# Shaping a minibinder for a PTS EIIB type-3 domain

The starting design is a 67-residue minibinder that lays its second and third helices against the target, a PTS EIIB type-3 domain-containing protein. All structures here are computed, and the effect of each change is inferred from those predictions, not measured.

Target sequence: MNRNKPKIAEQSPKKIFLFDMIFSLISSDGLLQTQRLERKLTHFFQKAQKNVSVKVYDSSQIDKEAKRADILLLTPLLGYAKDKIESQFPEIPVFVISKEEYGTLDVEKIVEKLGTLYK

Starting binder sequence: GLEDNFRRVAKEVKRRFRGEPIVTREVIRQVFDEVAAEMQRLGVEPTLEHLLDTVGGQVELMVAAAN

Backbone model:
Amino acid sequence: MNRNKPKIAEQSPKKIFLFDMIFSLISSDGLLQTQRLERKLTHFFQKAQKNVSVKVYDSSQIDKEAKRADILLLTPLLGYAKDKIESQFPEIPVFVISKEEYGTLDVEKIVEKLGTLYK
Amino acid sequence: GLEDNFRRVAKEVKRRFRGEPIVTREVIRQVFDEVAAEMQRLGVEPTLEHLLDTVGGQVELMVAAAN
Repeated sequence: MNRNKPKIAEQSPKKIFLFDMIFSLISSDGLLQTQRLERKLTHFFQKAQKNVSVKVYDSSQIDKEAKRADILLLTPLLGYAKDKIESQFPEIPVFVISKEEYGTLDVEKIVEKLGTLYK
Repeated sequence: GLEDNFRRVAKEVKRRFRGEPIVTREVIRQVFDEVAAEMQRLGVEPTLEHLLDTVGGQVELMVAAAN
């Protein structure tokens, strides 16, 4: 008995890469904020039943890792680099998380900015 | 240059976060140097405006985390 199993063919997830700048003199709570944001985004997509993965990278990893993403999210500290990153990866949409969104972990507002690109 | 920019950034950040014990010249120096190096590595001009906004933003996050 194997009819409709699985009912729907699985697709690989849409990959959201969240780039942060990690300082050598890091307060533990600063690092934890981006990790909290990643966890909340992951939870949001799971609850909404969307096949989306979220992964945090350090800005030093942009050249190596960003090309594999479907969407690039930048923390506010990397906002100054948006245009440069868009030029380097012209086929990947780039979004900057605002200071308000980051400080309050406003996942709904961040996801609203993505529109339909994560679907 | 960058040393002139450091002096201006440090002065403004110390003023904004006056009374915060973690906001020392040494902390500002380390954040500044890492920000400036990253801007240069990414090919973005480390202007006073970029440096002040980014260094100030990181220090603000550190202050919020400490409180």

Binder helix 2 runs along the target loop carrying Met21, Phe23, Ser24 and Leu25, then reaches target Ser59, Ser60 and Tyr80. In the following binder loop, Val44 rests against target Tyr80, Ala81 and Lys84. Helix 3 returns across target Leu77 toward Tyr102 and Asp29. Each trial changes a binder residue in the working design, the highest-ranking sequence so far.

## Trial 1: M39V

Replacing Met39 in binder helix 2 with valine ranks far worse. Valine still touches target Tyr80, as methionine does, but binder Thr54 loses its contact with that ring. The short, branched side chain may disturb how its neighbours fit around the tyrosine.

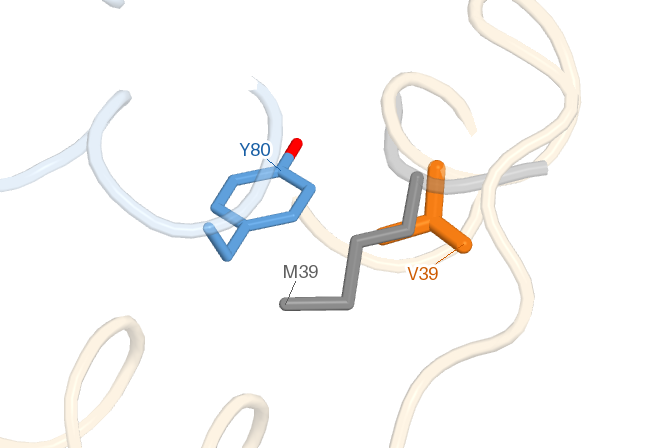
M39V beside target Tyr80, with the old side chain in gray, the new one in orange and the target in blue. The close-ups each come from a single predicted structure, whose polar contacts are dashed; a bond that most other predictions lack is treated as absent in the text.

## Trial 2: T54I

Isoleucine in place of Thr54, in binder helix 3, is expected to hurt badly. Threonine lies against target Leu77 and Tyr80, whereas the variant has no reliably predicted placement. Hydrophobic neighbours often suit isoleucine, but there may be too little room here.

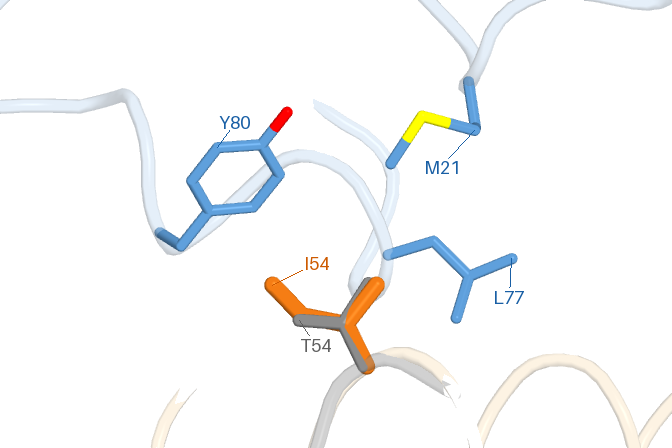
T54I with target Met21, Leu77 and Tyr80.

## Trial 3: H50D

With aspartate replacing His50 in helix 3, the binder ranks higher. Histidine only grazes target Tyr80, while aspartate settles against it, perhaps because the smaller polar group fits more easily beside the ring. H50D joins the working design.

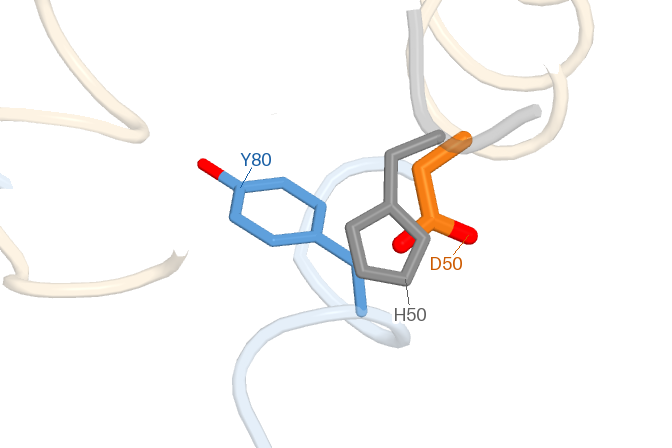
H50D beside target Tyr80.

## Trial 4: V31S

Changing Val31 in binder helix 2 to serine ranks lower. Valine touches target Phe23, but serine makes no lasting contact, and binder Glu34 and Val35 also leave that ring. New contacts with target Met21 apparently cannot replace the hydrophobic cover over Phe23.

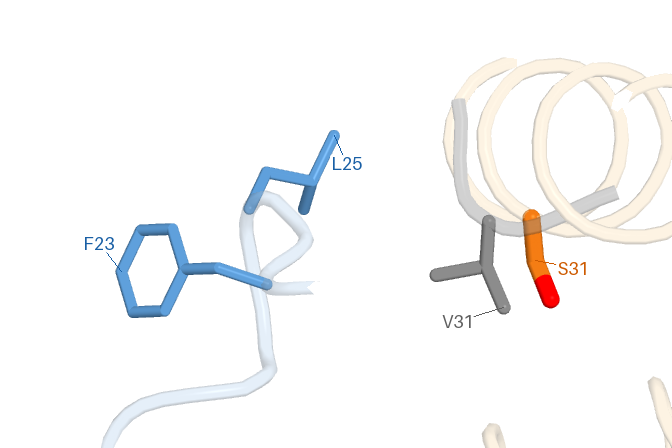
V31S with target Phe23 and Leu25.

## Trial 5: E34N

The binder ranks worse when Glu34 in helix 2 becomes asparagine. Glutamate touches target Phe23 and hydrogen-bonds to the side chain and backbone of Ser24. The shorter asparagine keeps only the Phe23 contact, while binder Val31 and Val35 lose theirs. Both the lost bonds and the looser packing may contribute.

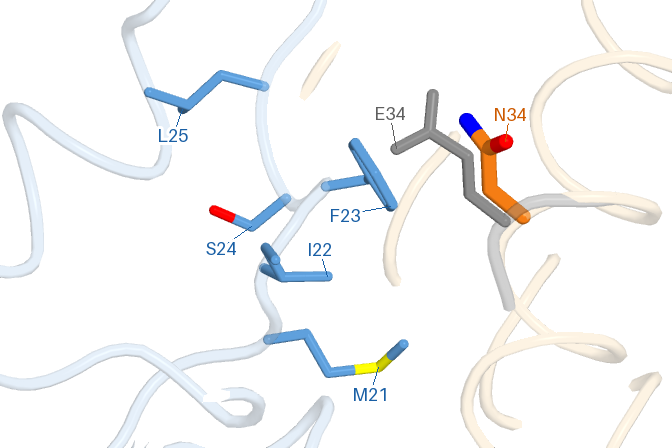
E34N along the target loop from Met21 to Leu25.

## Trial 6: E34S

Serine at binder position 34 is also expected to hurt. It trades glutamate's contacts with target Phe23 and Ser24 for Leu25, and binder Val31 and Val35 again leave Phe23. Serine probably offers too little surface to make up the difference.

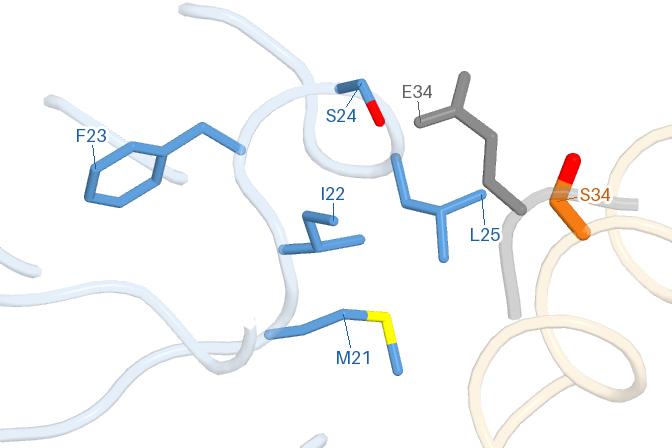
E34S with target residues Met21 through Leu25.

## Trial 7: Q58I

Swapping Gln58 in binder helix 3 for isoleucine ranks much lower. Isoleucine keeps glutamine's contacts with target Phe23 and Leu77 and adds Met21, but the salt bridge from binder Asp53 to target Lys99 disappears. A branched side chain without a polar tip may seat the helix less favorably.

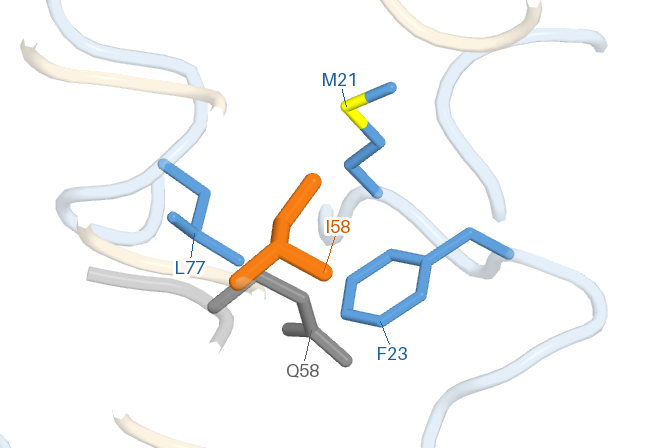
Q58I among target Met21, Phe23 and Leu77.

## Trial 8: E34V

Valine in place of binder Glu34 ranks about the same, and the working design keeps glutamate. Like serine, valine touches target Leu25 and gives up Phe23 and the Ser24 hydrogen bonds, so those bonds appear dispensable. Its greater hydrophobic surface may compensate, along with a new contact from binder Gln58 to target Leu25.

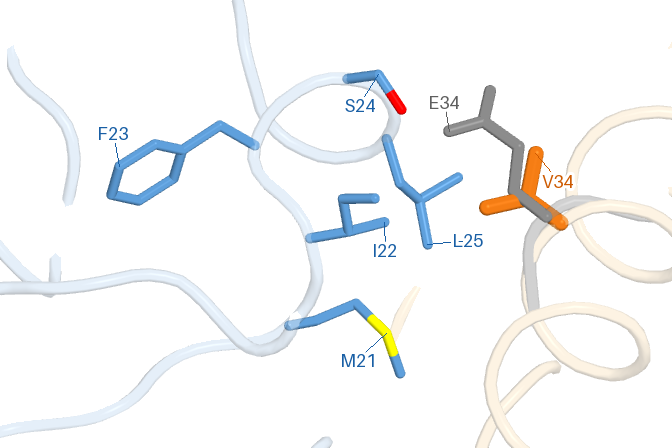
E34V beside the target stretch from Met21 to Leu25.

## Trial 9: T54L

Leucine replacing binder Thr54 ranks far lower. It still meets target Leu77 and Tyr80, but binder Asp50 loses touch with the tyrosine. As with isoleucine, extra bulk is a plausible cause.

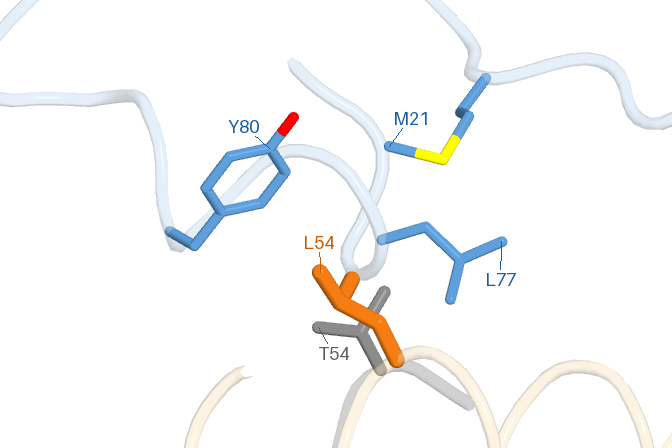
T54L with target Met21, Leu77 and Tyr80.

## Trial 10: T54F

Putting phenylalanine at binder position 54 is expected to hurt greatly. Where threonine fits against target Leu77 and Tyr80, the aromatic variant yields no dependable arrangement. Every replacement tried is both larger and less polar than threonine, so crowding cannot be separated from loss of the hydroxyl.

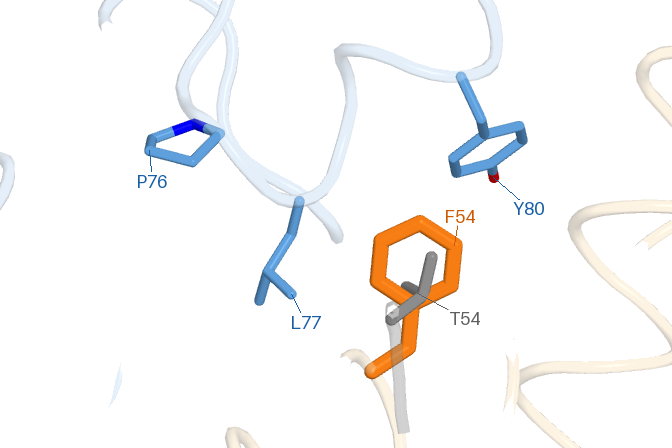
T54F near target Pro76, Leu77 and Tyr80.

## Trial 11: V44D

When Val44 in the binder loop becomes aspartate, the design ranks much worse. Valine nestles against target Tyr80, Ala81 and Lys84, but the variant's position on the target is uncertain. Burying a charge on this largely nonpolar patch likely costs more than the nearby lysine could repay.

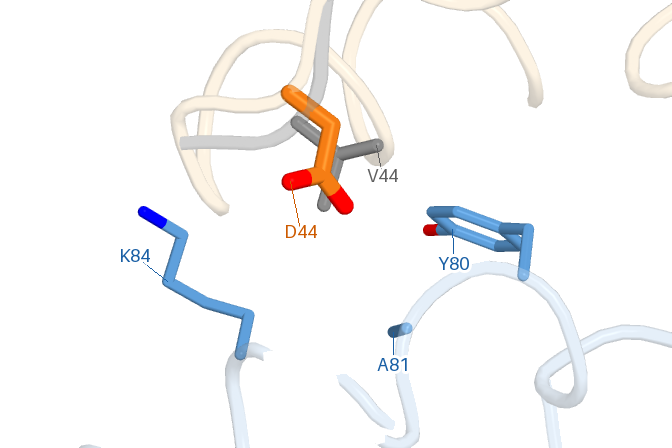
V44D with target Tyr80, Ala81 and Lys84.

## Trial 12: M39L

Exchanging binder Met39 for leucine ranks far worse. Methionine leans on target Tyr80; with leucine, the complex is too uncertain to read contacts from. Since valine and leucine are both hydrophobic, methionine's slender, flexible shape seems to be what matters.

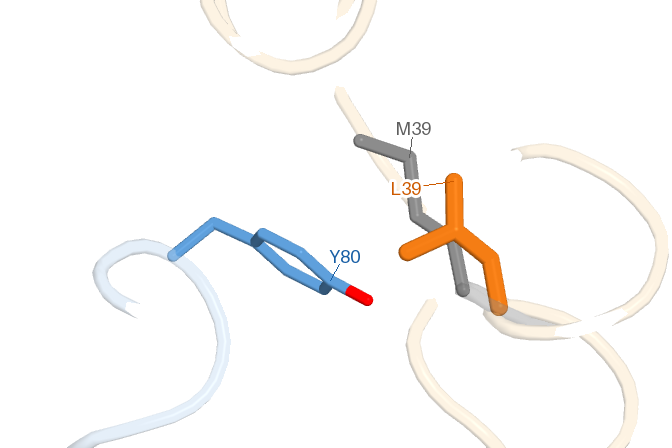
M39L beside target Tyr80.

## Trial 13: D53Y

Tyrosine for Asp53 in binder helix 3 leaves the ranking essentially unchanged, so aspartate stays. The salt bridge to target Lys99 gives way to packing and a backbone hydrogen bond with the same lysine. Lysine has a hydrocarbon stem as well as a charged tip, which may let it accept either partner.

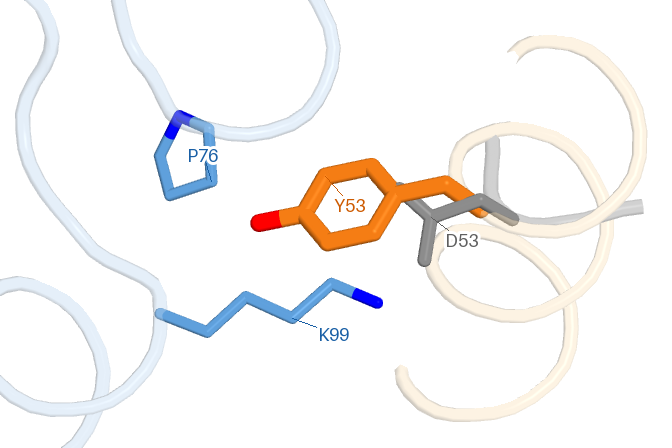
D53Y with target Pro76 and Lys99.

## Trial 14: V31A

Trimming binder Val31 to alanine is expected to hurt. Valine's contact with target Phe23 vanishes, and alanine finds no consistent partner. Alanine is nonpolar, so the problem it shares with serine is probably insufficient reach.

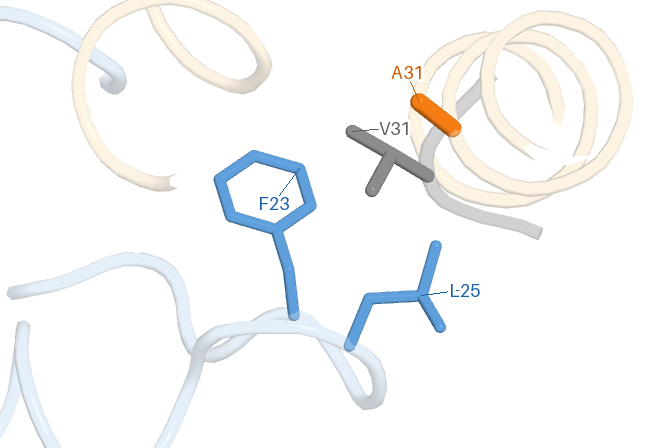
V31A near target Phe23 and Leu25.

## Trial 15: Q58K

Lysine in place of binder Gln58 ranks better, and Q58K is carried forward. Lysine keeps the contact with target Leu77 but leaves Phe23, as do binder Val31 and Glu34. Meanwhile, binder Gln30 moves from target Leu25 to Ile26, and binder Glu38 gains packing and a backbone hydrogen bond at target Ile22. The benefit may come from this rearrangement, which a flexible chain with a charged tip could permit.

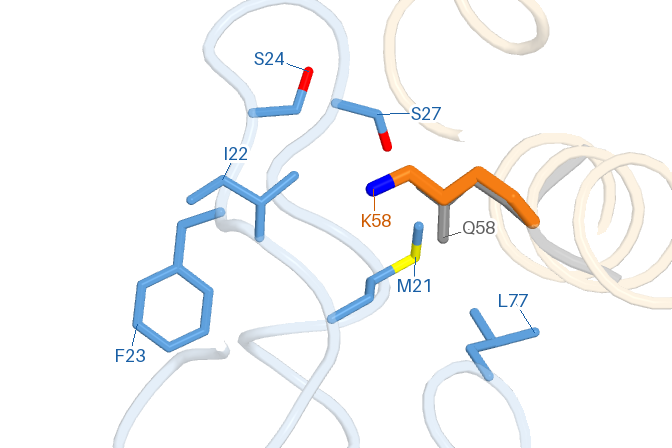
Q58K with target Met21 through Ser24, Ser27 and Leu77.

## Trial 16: E26R

Turning Glu26 in binder helix 2 into arginine ranks far lower. Neither residue holds a contact with the target, and the only gain is binder Met62 touching target Ile26. The contacts do not explain this result, though reversing a charge could disturb the binder itself.

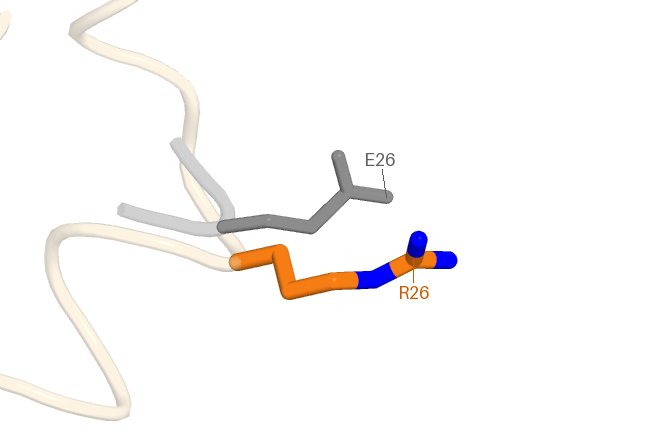
E26R, with no target residue close enough to be drawn.

## Trial 17: G43W

Tryptophan replacing Gly43 in the binder loop is expected to hurt severely. Glycine just brushes target Lys84, and the variant cannot be placed with confidence. Glycine allows backbone angles that other residues resist, so tryptophan may distort the turn, or it may simply be too large.

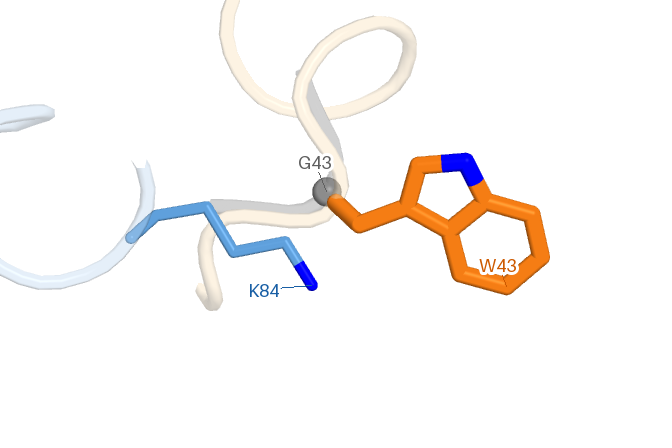
G43W beside target Lys84.

## Trial 18: K58F

The design ranks much worse with phenylalanine in place of binder Lys58. Lysine touches only target Leu77, while the ring also reaches Met21, Phe23 and Ile26. However, binder Glu38 loses its hold on target Ile22. Together with isoleucine, this suggests that a flexible, polar-tipped side chain matters more here than added hydrophobic contact.

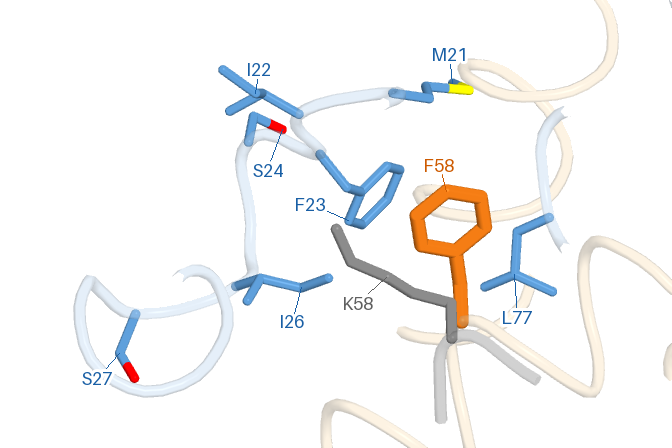
K58F among target Met21, Ile22, Phe23, Ile26 and Leu77.

## Trial 19: G57H

Histidine at Gly57 in binder helix 3 is expected to help, and G57H enters the working design. Glycine scarcely reaches target Leu77, whereas histidine lies against Pro76, Leu77 and Lys99. Binder Val31 and Glu34 also regain target Phe23, although binder Glu38 leaves target Ile22. The ring probably fills unused space, and replacing glycine may also steady the helix.

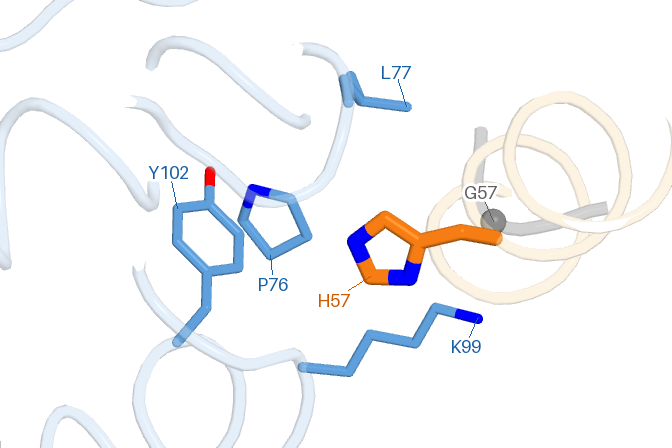
G57H with target Pro76, Leu77, Lys99 and Tyr102.

## The final design

The best design overall combines H50D, Q58K and G57H. It ranks far higher than the start, and its interface is predicted with confidence.

Final binder sequence: GLEDNFRRVAKEVKRRFRGEPIVTREVIRQVFDEVAAEMQRLGVEPTLEDLLDTVGHKVELMVAAAN

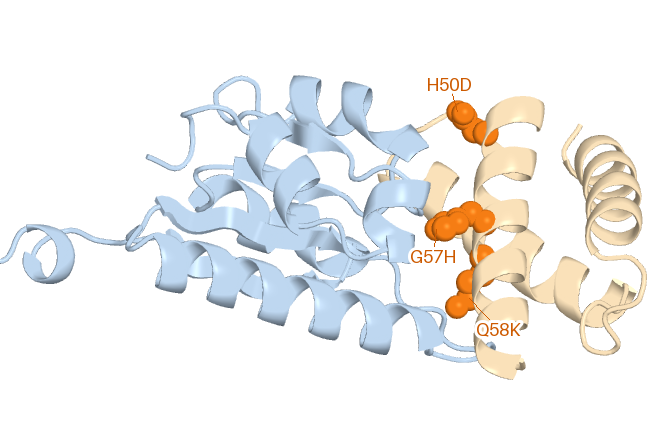
The final complex, with the target in pale blue, the binder in pale orange and the H50D, Q58K and G57H side chains as orange spheres.

## What this target wants from a binder

Around target Tyr80 and Leu77, the predictions favor a close match in shape: flexible Met39, nonpolar Val44 and small Thr54 on the binder, supported by Asp50 and His57. Binder Leu42 also touches the tyrosine, though no trial tests it.

At the target's Phe23 loop, they favor a hydrophobic side chain with valine's reach at binder position 31. Binder position 34 can take hydrogen-bonding glutamate or nonpolar valine, while asparagine and serine rank lower. Position 58 prefers a long, flexible chain with a polar end: in the final complex, binder Lys58 lies against target Phe23 and Leu77 and hydrogen-bonds to the Ser27 backbone. Facing target Lys99, binder position 53 accepts aspartate or tyrosine.

In the binder, the predictions argue against branched replacements at 39, larger hydrophobic residues at 54, isoleucine or phenylalanine at 58, and a negative charge at 44. They also favor keeping Gly43 and Glu26, which show that a residue can matter while making little or no contact with the target.